The starting design was an antibody Fv modelled against a Lachnospiraceae protein annotated as a PTS HPr component phosphorylation site. All structures and outcomes described here were computed, and none was measured experimentally.

Target sequence: MKFRIKLMSAKDAEEFVRIASSYDYDIDLKSGIAYLDAKSLLGVISCGVKREMEVICQDADKTFFNRVKKFAIA

Starting design: VH: QVQLVQSGAEVKKPGASVKVSCKASGYTFTNIPIHWVRQAPGQGLEWMGYIVIDLDYTKYAQNFQDRVTMTRDTSISTAYMELSRLRSDDTAVYYCARDNYEPPLTNIMDYWGQGTTVTVSS VL: DIVMSQSPSSLSASVGDRVTITCKSSQSLSSSGGRYNYLAWYQQKPGKSPKLLIYWADTLESGVPDRFSGSGSGTDFTLTISSLQPEDFATYYCQQLRYSFTFGQGTKLEIK

A model of the two together, with the target as the first chain:
Amino acid sequence: MKFRIKLMSAKDAEEFVRIASSYDYDIDLKSGIAYLDAKSLLGVISCGVKREMEVICQDADKTFFNRVKKFAIA
Amino acid sequence: QVQLVQSGAEVKKPGASVKVSCKASGYTFTNIPIHWVRQAPGQGLEWMGYIVIDLDYTKYAQNFQDRVTMTRDTSISTAYMELSRLRSDDTAVYYCARDNYEPPLTNIMDYWGQGTTVTVSS
Amino acid sequence: DIVMSQSPSSLSASVGDRVTITCKSSQSLSSSGGRYNYLAWYQQKPGKSPKLLIYWADTLESGVPDRFSGSGSGTDFTLTISSLQPEDFATYYCQQLRYSFTFGQGTKLEIK
């Protein structure tokens, strides 16, 4: 499953990482050629604020998507 | 070349504060987080926290949360760590280290400052 | 927080020996997809700052001799020195790179 997000602040990044960390499956963020672990707060804050990123995960029932959709972009 | 140069040794009394500086050169200072790590005499390494320079965002280790402040001055490429309410067991060498920001290599401490000895004694 | 435990706490060895140091974490250090392991190894000589040897559990930092190697995944990791040299006596630390960046307690390597 893939969808795009944009985190506008360190506070948004903290919330996103906290939600992502509640899931057992791996969640990747892609920004250009860079991959980040969505569960790594330092990585997401350092590399992922005010940038468009693609979320890549296995979210068959879309529970993760629904919890983070406020960060989703078209 | 990447270099982190720290301020000189300090002798403090209990209850005082200390502010250690870490001047960076050889890379774009604002792009890379700085960690602070200390080492008490004869003991291991203890992570204190980090600062994300461009966002002025800090994360502190739990046991330092109420006593440590990490700041930076981007005009002089310098990070600071201030530890307040010093006690004798804060006697240590304090290091700054940069976080390597080269995906997938984020979160490694590839270059370290030379260390700053802080002695807290009555 | 992730607790890091090193073994042994100290050891003595001769020049030319093969040396193995282990590090265990209280939680998995595996990345998304299990491809990378968030663990680093450092060498520290007396009076000096730590020097990065290995990152991602098994990747050698530039300029580090190839007698150093790292292995492991999940919660169990190993640093190996294949043929010990006089300049290798030091204290060695593992560090988890996932949350709070905690270090192992260190392993002091002494030359017999």

Numbering is sequential along each chain. H: and L: mark the binder's heavy and light chains, and unprefixed residues belong to the target.

The Fv sat over a largely hydrophobic helix of the target. H:Pro33, H:Tyr50 and L:Phe101 gathered around Leu42, while H:Val52, H:Leu55 and H:Tyr57 covered Ile45. CDR-H3 reached Ala34, Ser40 and Cys47, and CDR-L1 met a target loop at Asp26.

## Trial 1: L:S31D/L:S32D

Two CDR-L1 serines became aspartates. L:Ser31 had grazed Asp26, and L:Ser32 had rested against it. Predicted binding was greatly reduced, and the Fv could no longer be placed reliably. Repulsion from acidic Asp26 was a likely cause, although the two substitutions were not separated.

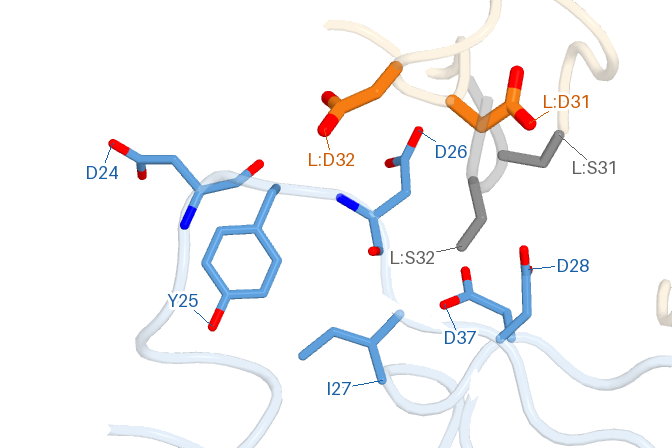
L:S31D/L:S32D laid onto the parent pose near Asp26, Asp28 and Asp37, with old side chains gray, new ones orange and target residues blue. In every panel, a dashed line is a polar contact in that particular model; the discussion ignores those that don't recur across predictions.

## Trial 2: H:Y57H/H:D99I

H:Tyr57 in CDR-H2 had lain against Ala10, Glu14 and Ile45 and hydrogen-bonded to Glu14, whereas H:Asp99 in CDR-H3 had only brushed Leu42. Changing them to histidine and isoleucine sharply reduced predicted binding. No dependable pose emerged. Histidine may have been too short to span the tyrosine's partners, but the isoleucine could also have contributed.

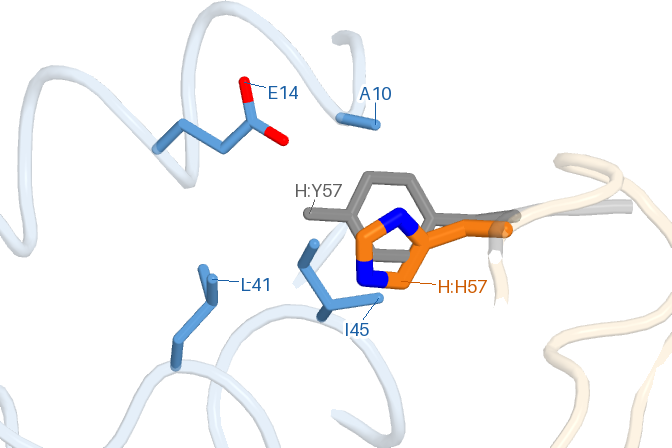
H:Y57H with Ala10, Glu14, Leu41 and Ile45.

## Trial 3: L:Y38K

Lysine replaced L:Tyr38, a CDR-L1 residue in marginal contact with Asp37. Predicted binding was reduced. The lysine lay against Asp37 without forming a salt bridge, and H:Leu55 lost its contact with Ile45. A flexible cation apparently could not stand in for the phenol ring, even beside an acid.

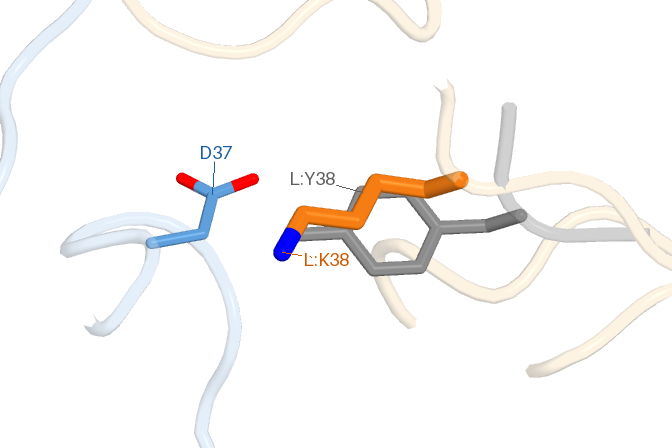
L:Y38K beside the target's Asp37.

## Trial 4: H:Y50M

H:Tyr50 in CDR-H2, one of the residues enclosing Leu42, became methionine. A large reduction in predicted binding followed, with no trustworthy model of the complex. Hydrophobic character alone therefore seemed insufficient, and the flat, rigid ring may have shaped the seat for Leu42.

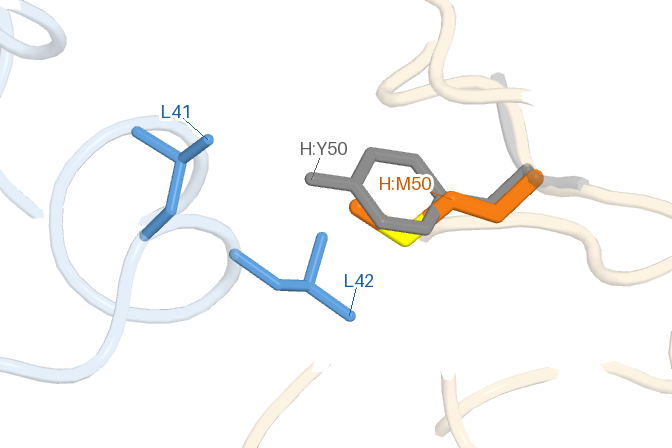
H:Y50M laid onto the parent pose, with Leu41 and Leu42.

## Trial 5: L:Y38F

This substitution kept the ring of L:Tyr38, which had lightly touched Asp37, and removed its hydroxyl. Predicted binding was greatly reduced, and the pose became uncertain. The hydroxyl may have offered a polar partner to Asp37, though the faint contact in the parent sequence did not explain so large an effect.

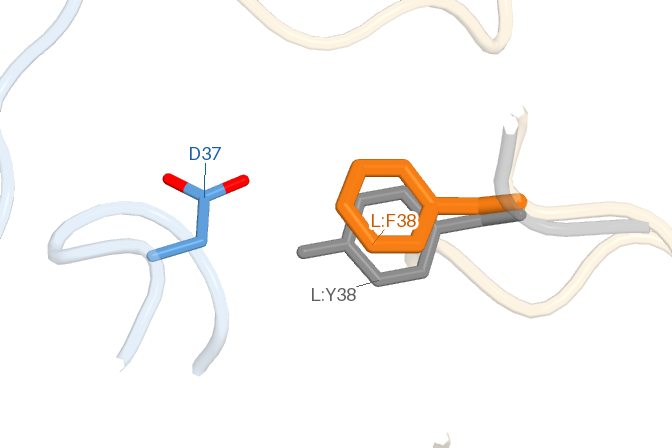
L:Y38F laid onto the parent pose, with the target's Asp37.

## Trial 6: H:Y50A

Alanine removed the ring that H:Tyr50 had pressed against Leu42. Predicted binding was reduced relative to the parent sequence. The pose shifted, with H:Ala50 still reaching Leu42 but H:Pro33 no longer doing so. Both replacements at this position pointed to a need for tyrosine's shape, although the contacts did not show why methionine cost more.

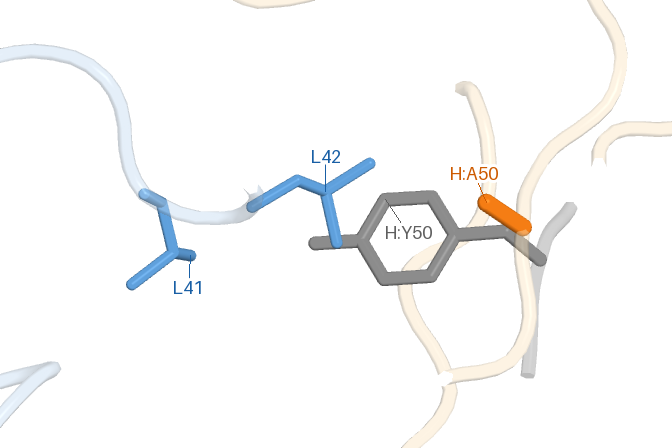
H:Y50A with Leu41 and Leu42.

## Trial 7: L:S32L/L:G34Q

In CDR-L1, leucine replaced L:Ser32, which had rested on Asp26, and glutamine replaced L:Gly34, which had skimmed it. The pair reduced predicted binding. L:Leu32 contacted Asp26 and Ile56 and made a backbone hydrogen bond to Asp26, but L:Gln34 found no lasting partner and H:Leu55 left Ile45. Extra bulk in this loop may have disturbed the seating of the Fv.

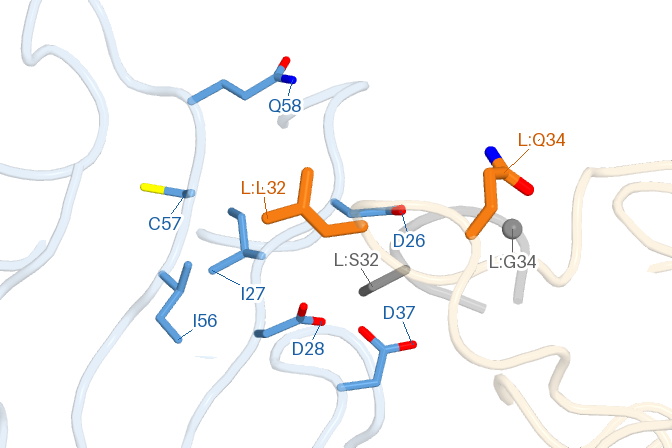
L:S32L/L:G34Q near Asp26, Ile27, Asp37 and Ile56.

## Trial 8: H:Y101G/L:S100D

H:Tyr101 in CDR-H3, which had leaned on Cys47, became glycine, and L:Ser100 in CDR-L3, which had no stable target contact, became aspartate. Predicted binding was improved, and this variant became the parent sequence. H:Gly101 scarcely reached Cys47, but H:Pro103 gained contacts with Leu36 and Cys47, and H:Thr106 with Gly43. Losing the ring may have let CDR-H3 settle closer, although the aspartate's share was unresolved.

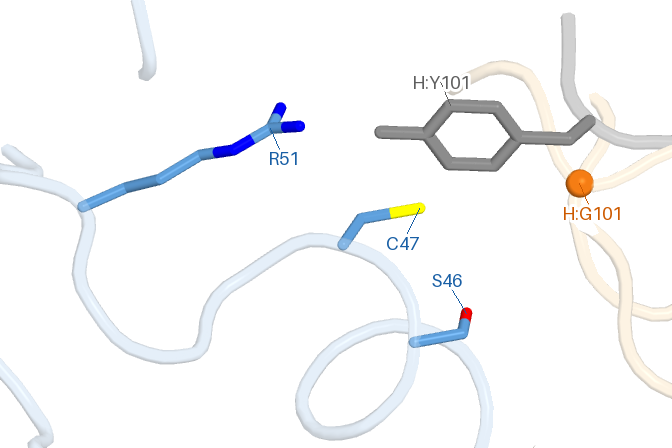
H:Y101G with Ser46, Cys47 and Arg51.

## Trial 9: H:P33R

Arginine replaced H:Pro33, the CDR-H1 residue set against Leu42 and Ser46. Predicted binding was severely reduced, and no reliable pose was found. A long, charged side chain probably could not fit where compact proline had met the helix.

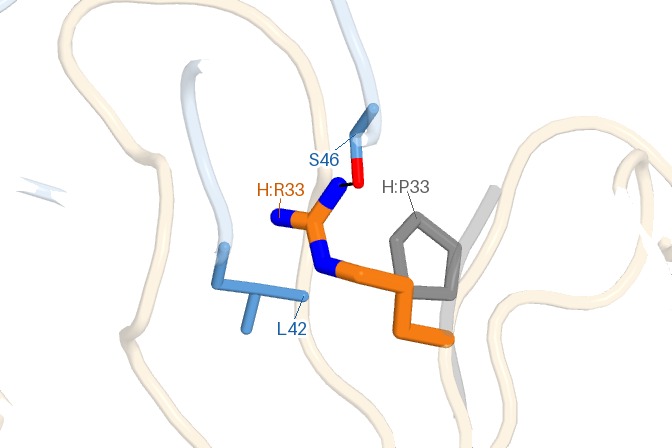
H:P33R with Leu42 and Ser46.

## Trial 10: L:N37D

L:Asn37 in CDR-L1, which had made no consistent target contact, became aspartate. The substitution improved predicted binding and was carried forward. L:Asp37 also stayed off the target, but L:Ser32 exchanged a backbone hydrogen bond to Asp26 for one to the target's Asp37, against which it now rested. It also hydrogen-bonded to the backbone of Ile27. The benefit thus appeared indirect, perhaps arising from a change in loop conformation.

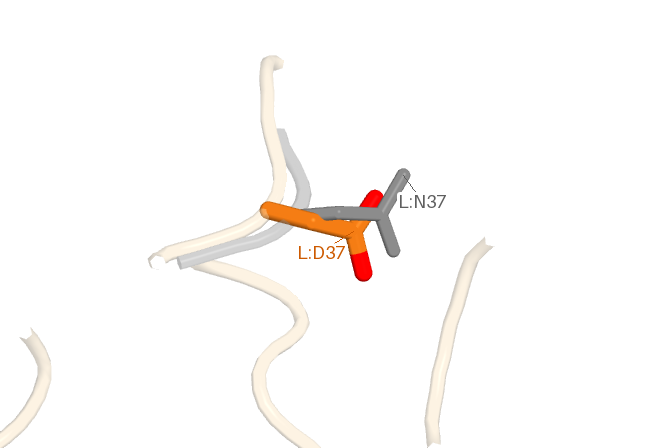
L:N37D, with no target residue near enough to be drawn.

## Trial 11: H:D99T/H:N107I

In CDR-H3, threonine replaced H:Asp99, at the fringe of Leu42, and isoleucine replaced H:Asn107, which had contacted Leu42 and hydrogen-bonded to Ser40. Predicted binding was essentially unchanged, so the parent sequence was retained. H:Thr99 made no stable contact, and H:Ile107 kept only Leu42. H:Thr106 gained a hydrogen bond to Ser46 and contact with Cys47, while H:Val52, H:Leu55 and H:Pro103 parted from Ser46, Ile45 and Leu36, respectively. Gains and losses plausibly cancelled.

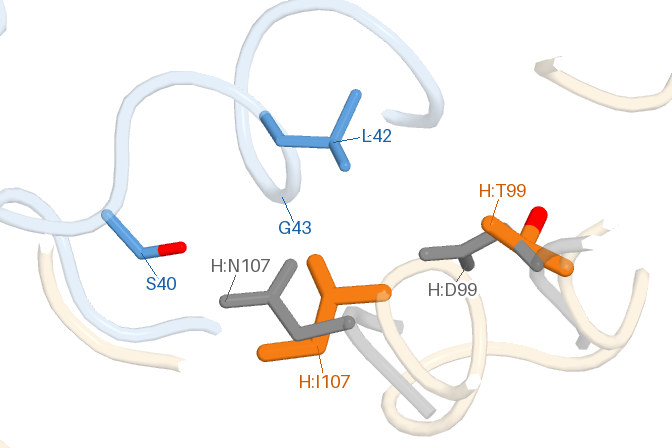
H:D99T/H:N107I with Ser40, Leu42 and Gly43.

## Trial 12: H:N107Y/L:Y99T

H:Asn107, the partner of Ser40 and Leu42, became tyrosine, while L:Tyr99 in CDR-L3, without a regular target partner, became threonine. Together they reduced predicted binding. H:Tyr107 kept the hydrogen bond and lay across Ser40, Leu42 and Gly43, but H:Lys59 lost Leu41 and H:Thr106 lost Gly43. The ring may have crowded the helix, or L:Tyr99 may have supported the loops from within.

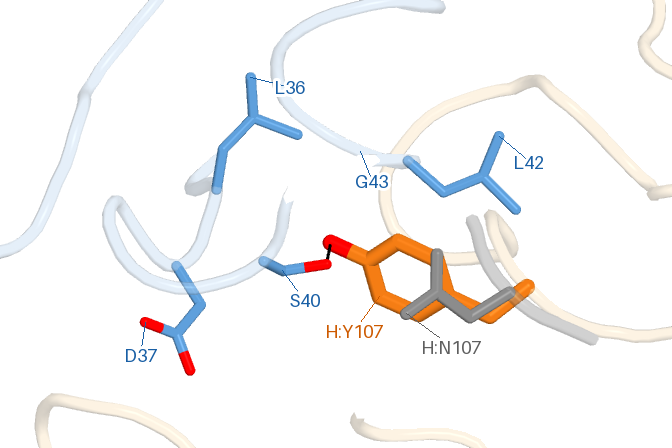
H:N107Y near Ser40, Leu42 and Gly43.

## Trial 13: L:G33Y

Tyrosine replaced L:Gly33, whose backbone had hydrogen-bonded to Asp26. The reduction in predicted binding was large. The ring reached Asp28, Tyr35 and Ile56, and L:Arg98 formed a salt bridge with Asp26, but the glycine's hydrogen bond disappeared. L:Ser32 switched its bonds from Ile27 and Asp37 to Asp26, and H:Asn107 left Leu42. Glycine probably allowed a loop shape worth more than the added contacts.

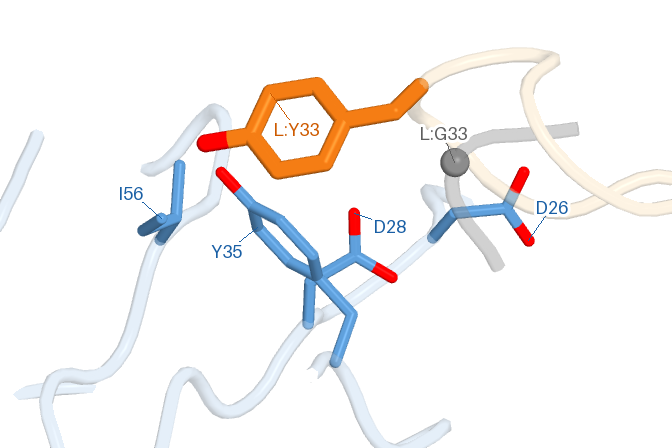
L:G33Y with Asp26, Asp28, Tyr35 and Ile56.

## Trial 14: L:Y38R

L:Tyr38, which by now lay against the target's Asp37 and hydrogen-bonded to it, became arginine. Predicted binding was greatly reduced. The arginine formed salt bridges with Asp26, Asp28 and Asp37, yet H:Leu55, H:Lys59 and H:Asn107 lost Val49, Leu41 and Leu42, respectively. Charge pairing seemed to come at the expense of packing on the helix. Taken with the lysine and phenylalanine variants, this suggested that both ring and hydroxyl mattered.

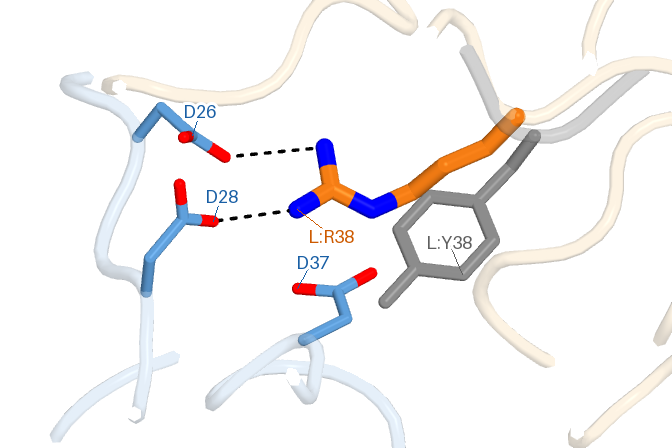
L:Y38R with Asp26, Asp28 and Asp37, the parent binder laid onto the new pose.

## Trial 15: H:P103G/L:Y36H

Glycine replaced H:Pro103, which had covered Leu36 and Cys47, and histidine replaced L:Tyr36 in CDR-L1, which had grazed the target's Asp37. This variant showed strongly reduced predicted binding. Neither new residue held a target contact, and H:Val52 and H:Leu55 drew away from Ser46 and Ile45. Loss of proline's nonpolar surface and rigidity was a plausible cause, but it was not tested alone.

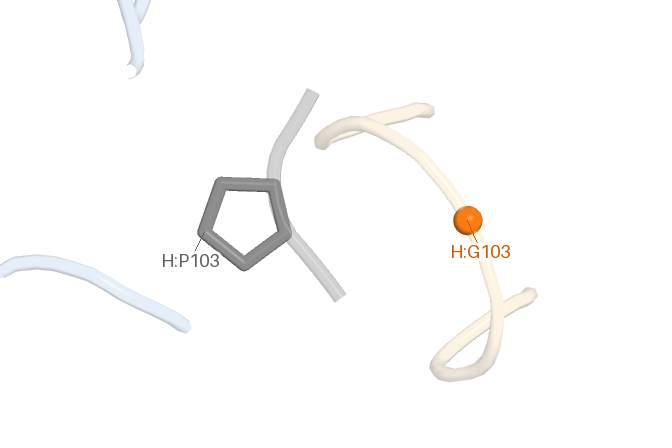
H:P103G, with the parent binder laid onto the new pose and no target residue near enough to be drawn.

## Trial 16: H:I32H/H:T106S

H:Ile32 in CDR-H1, which had no persistent target contact, became histidine, and H:Thr106 in CDR-H3, which had sat against Gly43, became serine. Predicted binding was improved, and both substitutions were kept. H:His32 did not engage the target, and H:Ser106 only brushed Gly43, Ser46 and Cys47. These contacts did not account for the gain.

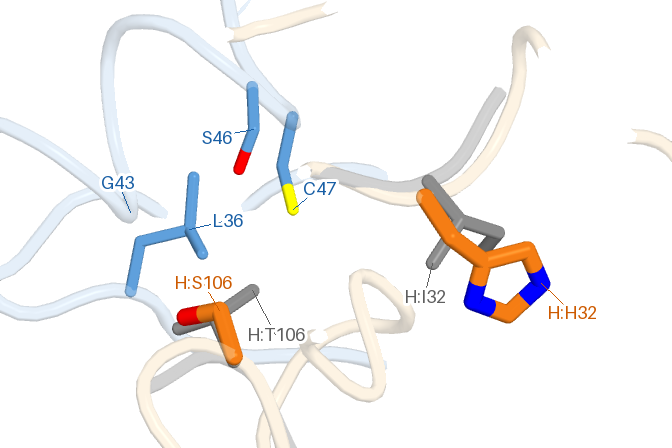
H:I32H/H:T106S with Leu36, Gly43, Ser46 and Cys47.

## The best design and the target's preferences

The best design carried H:I32H/H:Y101G/H:T106S/L:N37D/L:S100D. Its predicted binding was greatly improved over the start, and its interface was modelled with confidence.

Final design: VH: QVQLVQSGAEVKKPGASVKVSCKASGYTFTNHPIHWVRQAPGQGLEWMGYIVIDLDYTKYAQNFQDRVTMTRDTSISTAYMELSRLRSDDTAVYYCARDNGEPPLSNIMDYWGQGTTVTVSS VL: DIVMSQSPSSLSASVGDRVTITCKSSQSLSSSGGRYDYLAWYQQKPGKSPKLLIYWADTLESGVPDRFSGSGSGTDFTLTISSLQPEDFATYYCQQLRYDFTFGQGTKLEIK

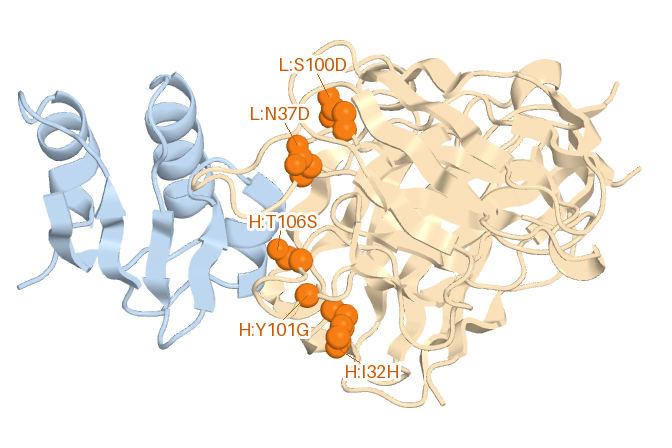
The whole final complex, with the target pale blue, the binder pale orange and side chains that differ from the start as orange spheres.

The predictions favored close, mostly nonpolar packing around Leu42 and Ile45. This came from compact H:Pro33, aromatic H:Tyr50 and L:Phe101, aliphatic H:Val52 and H:Leu55, and H:Tyr57, which also hydrogen-bonded to Glu14. In CDR-H3, they favored H:Pro103 against Ala34, Leu36 and Cys47, flanked by small residues at H:101 and H:106, although that evidence came from paired substitutions. The hydrogen bond from H:Asn107 to Ser40 appeared replaceable.

At the acidic patch of Asp26, Asp28 and Asp37, the models preferred small L:Ser32 and L:Gly33 and the hydroxyl-bearing ring of L:Tyr38, with L:Asp37 helping indirectly. L:Arg35 paired with Asp28 in the final complex, but positive charge at L:38 was disfavored. The predictions also argued against paired aspartates facing Asp26, added bulk at L:32 to L:34, arginine at H:33, and new contacts gained at the cost of packing on the helix.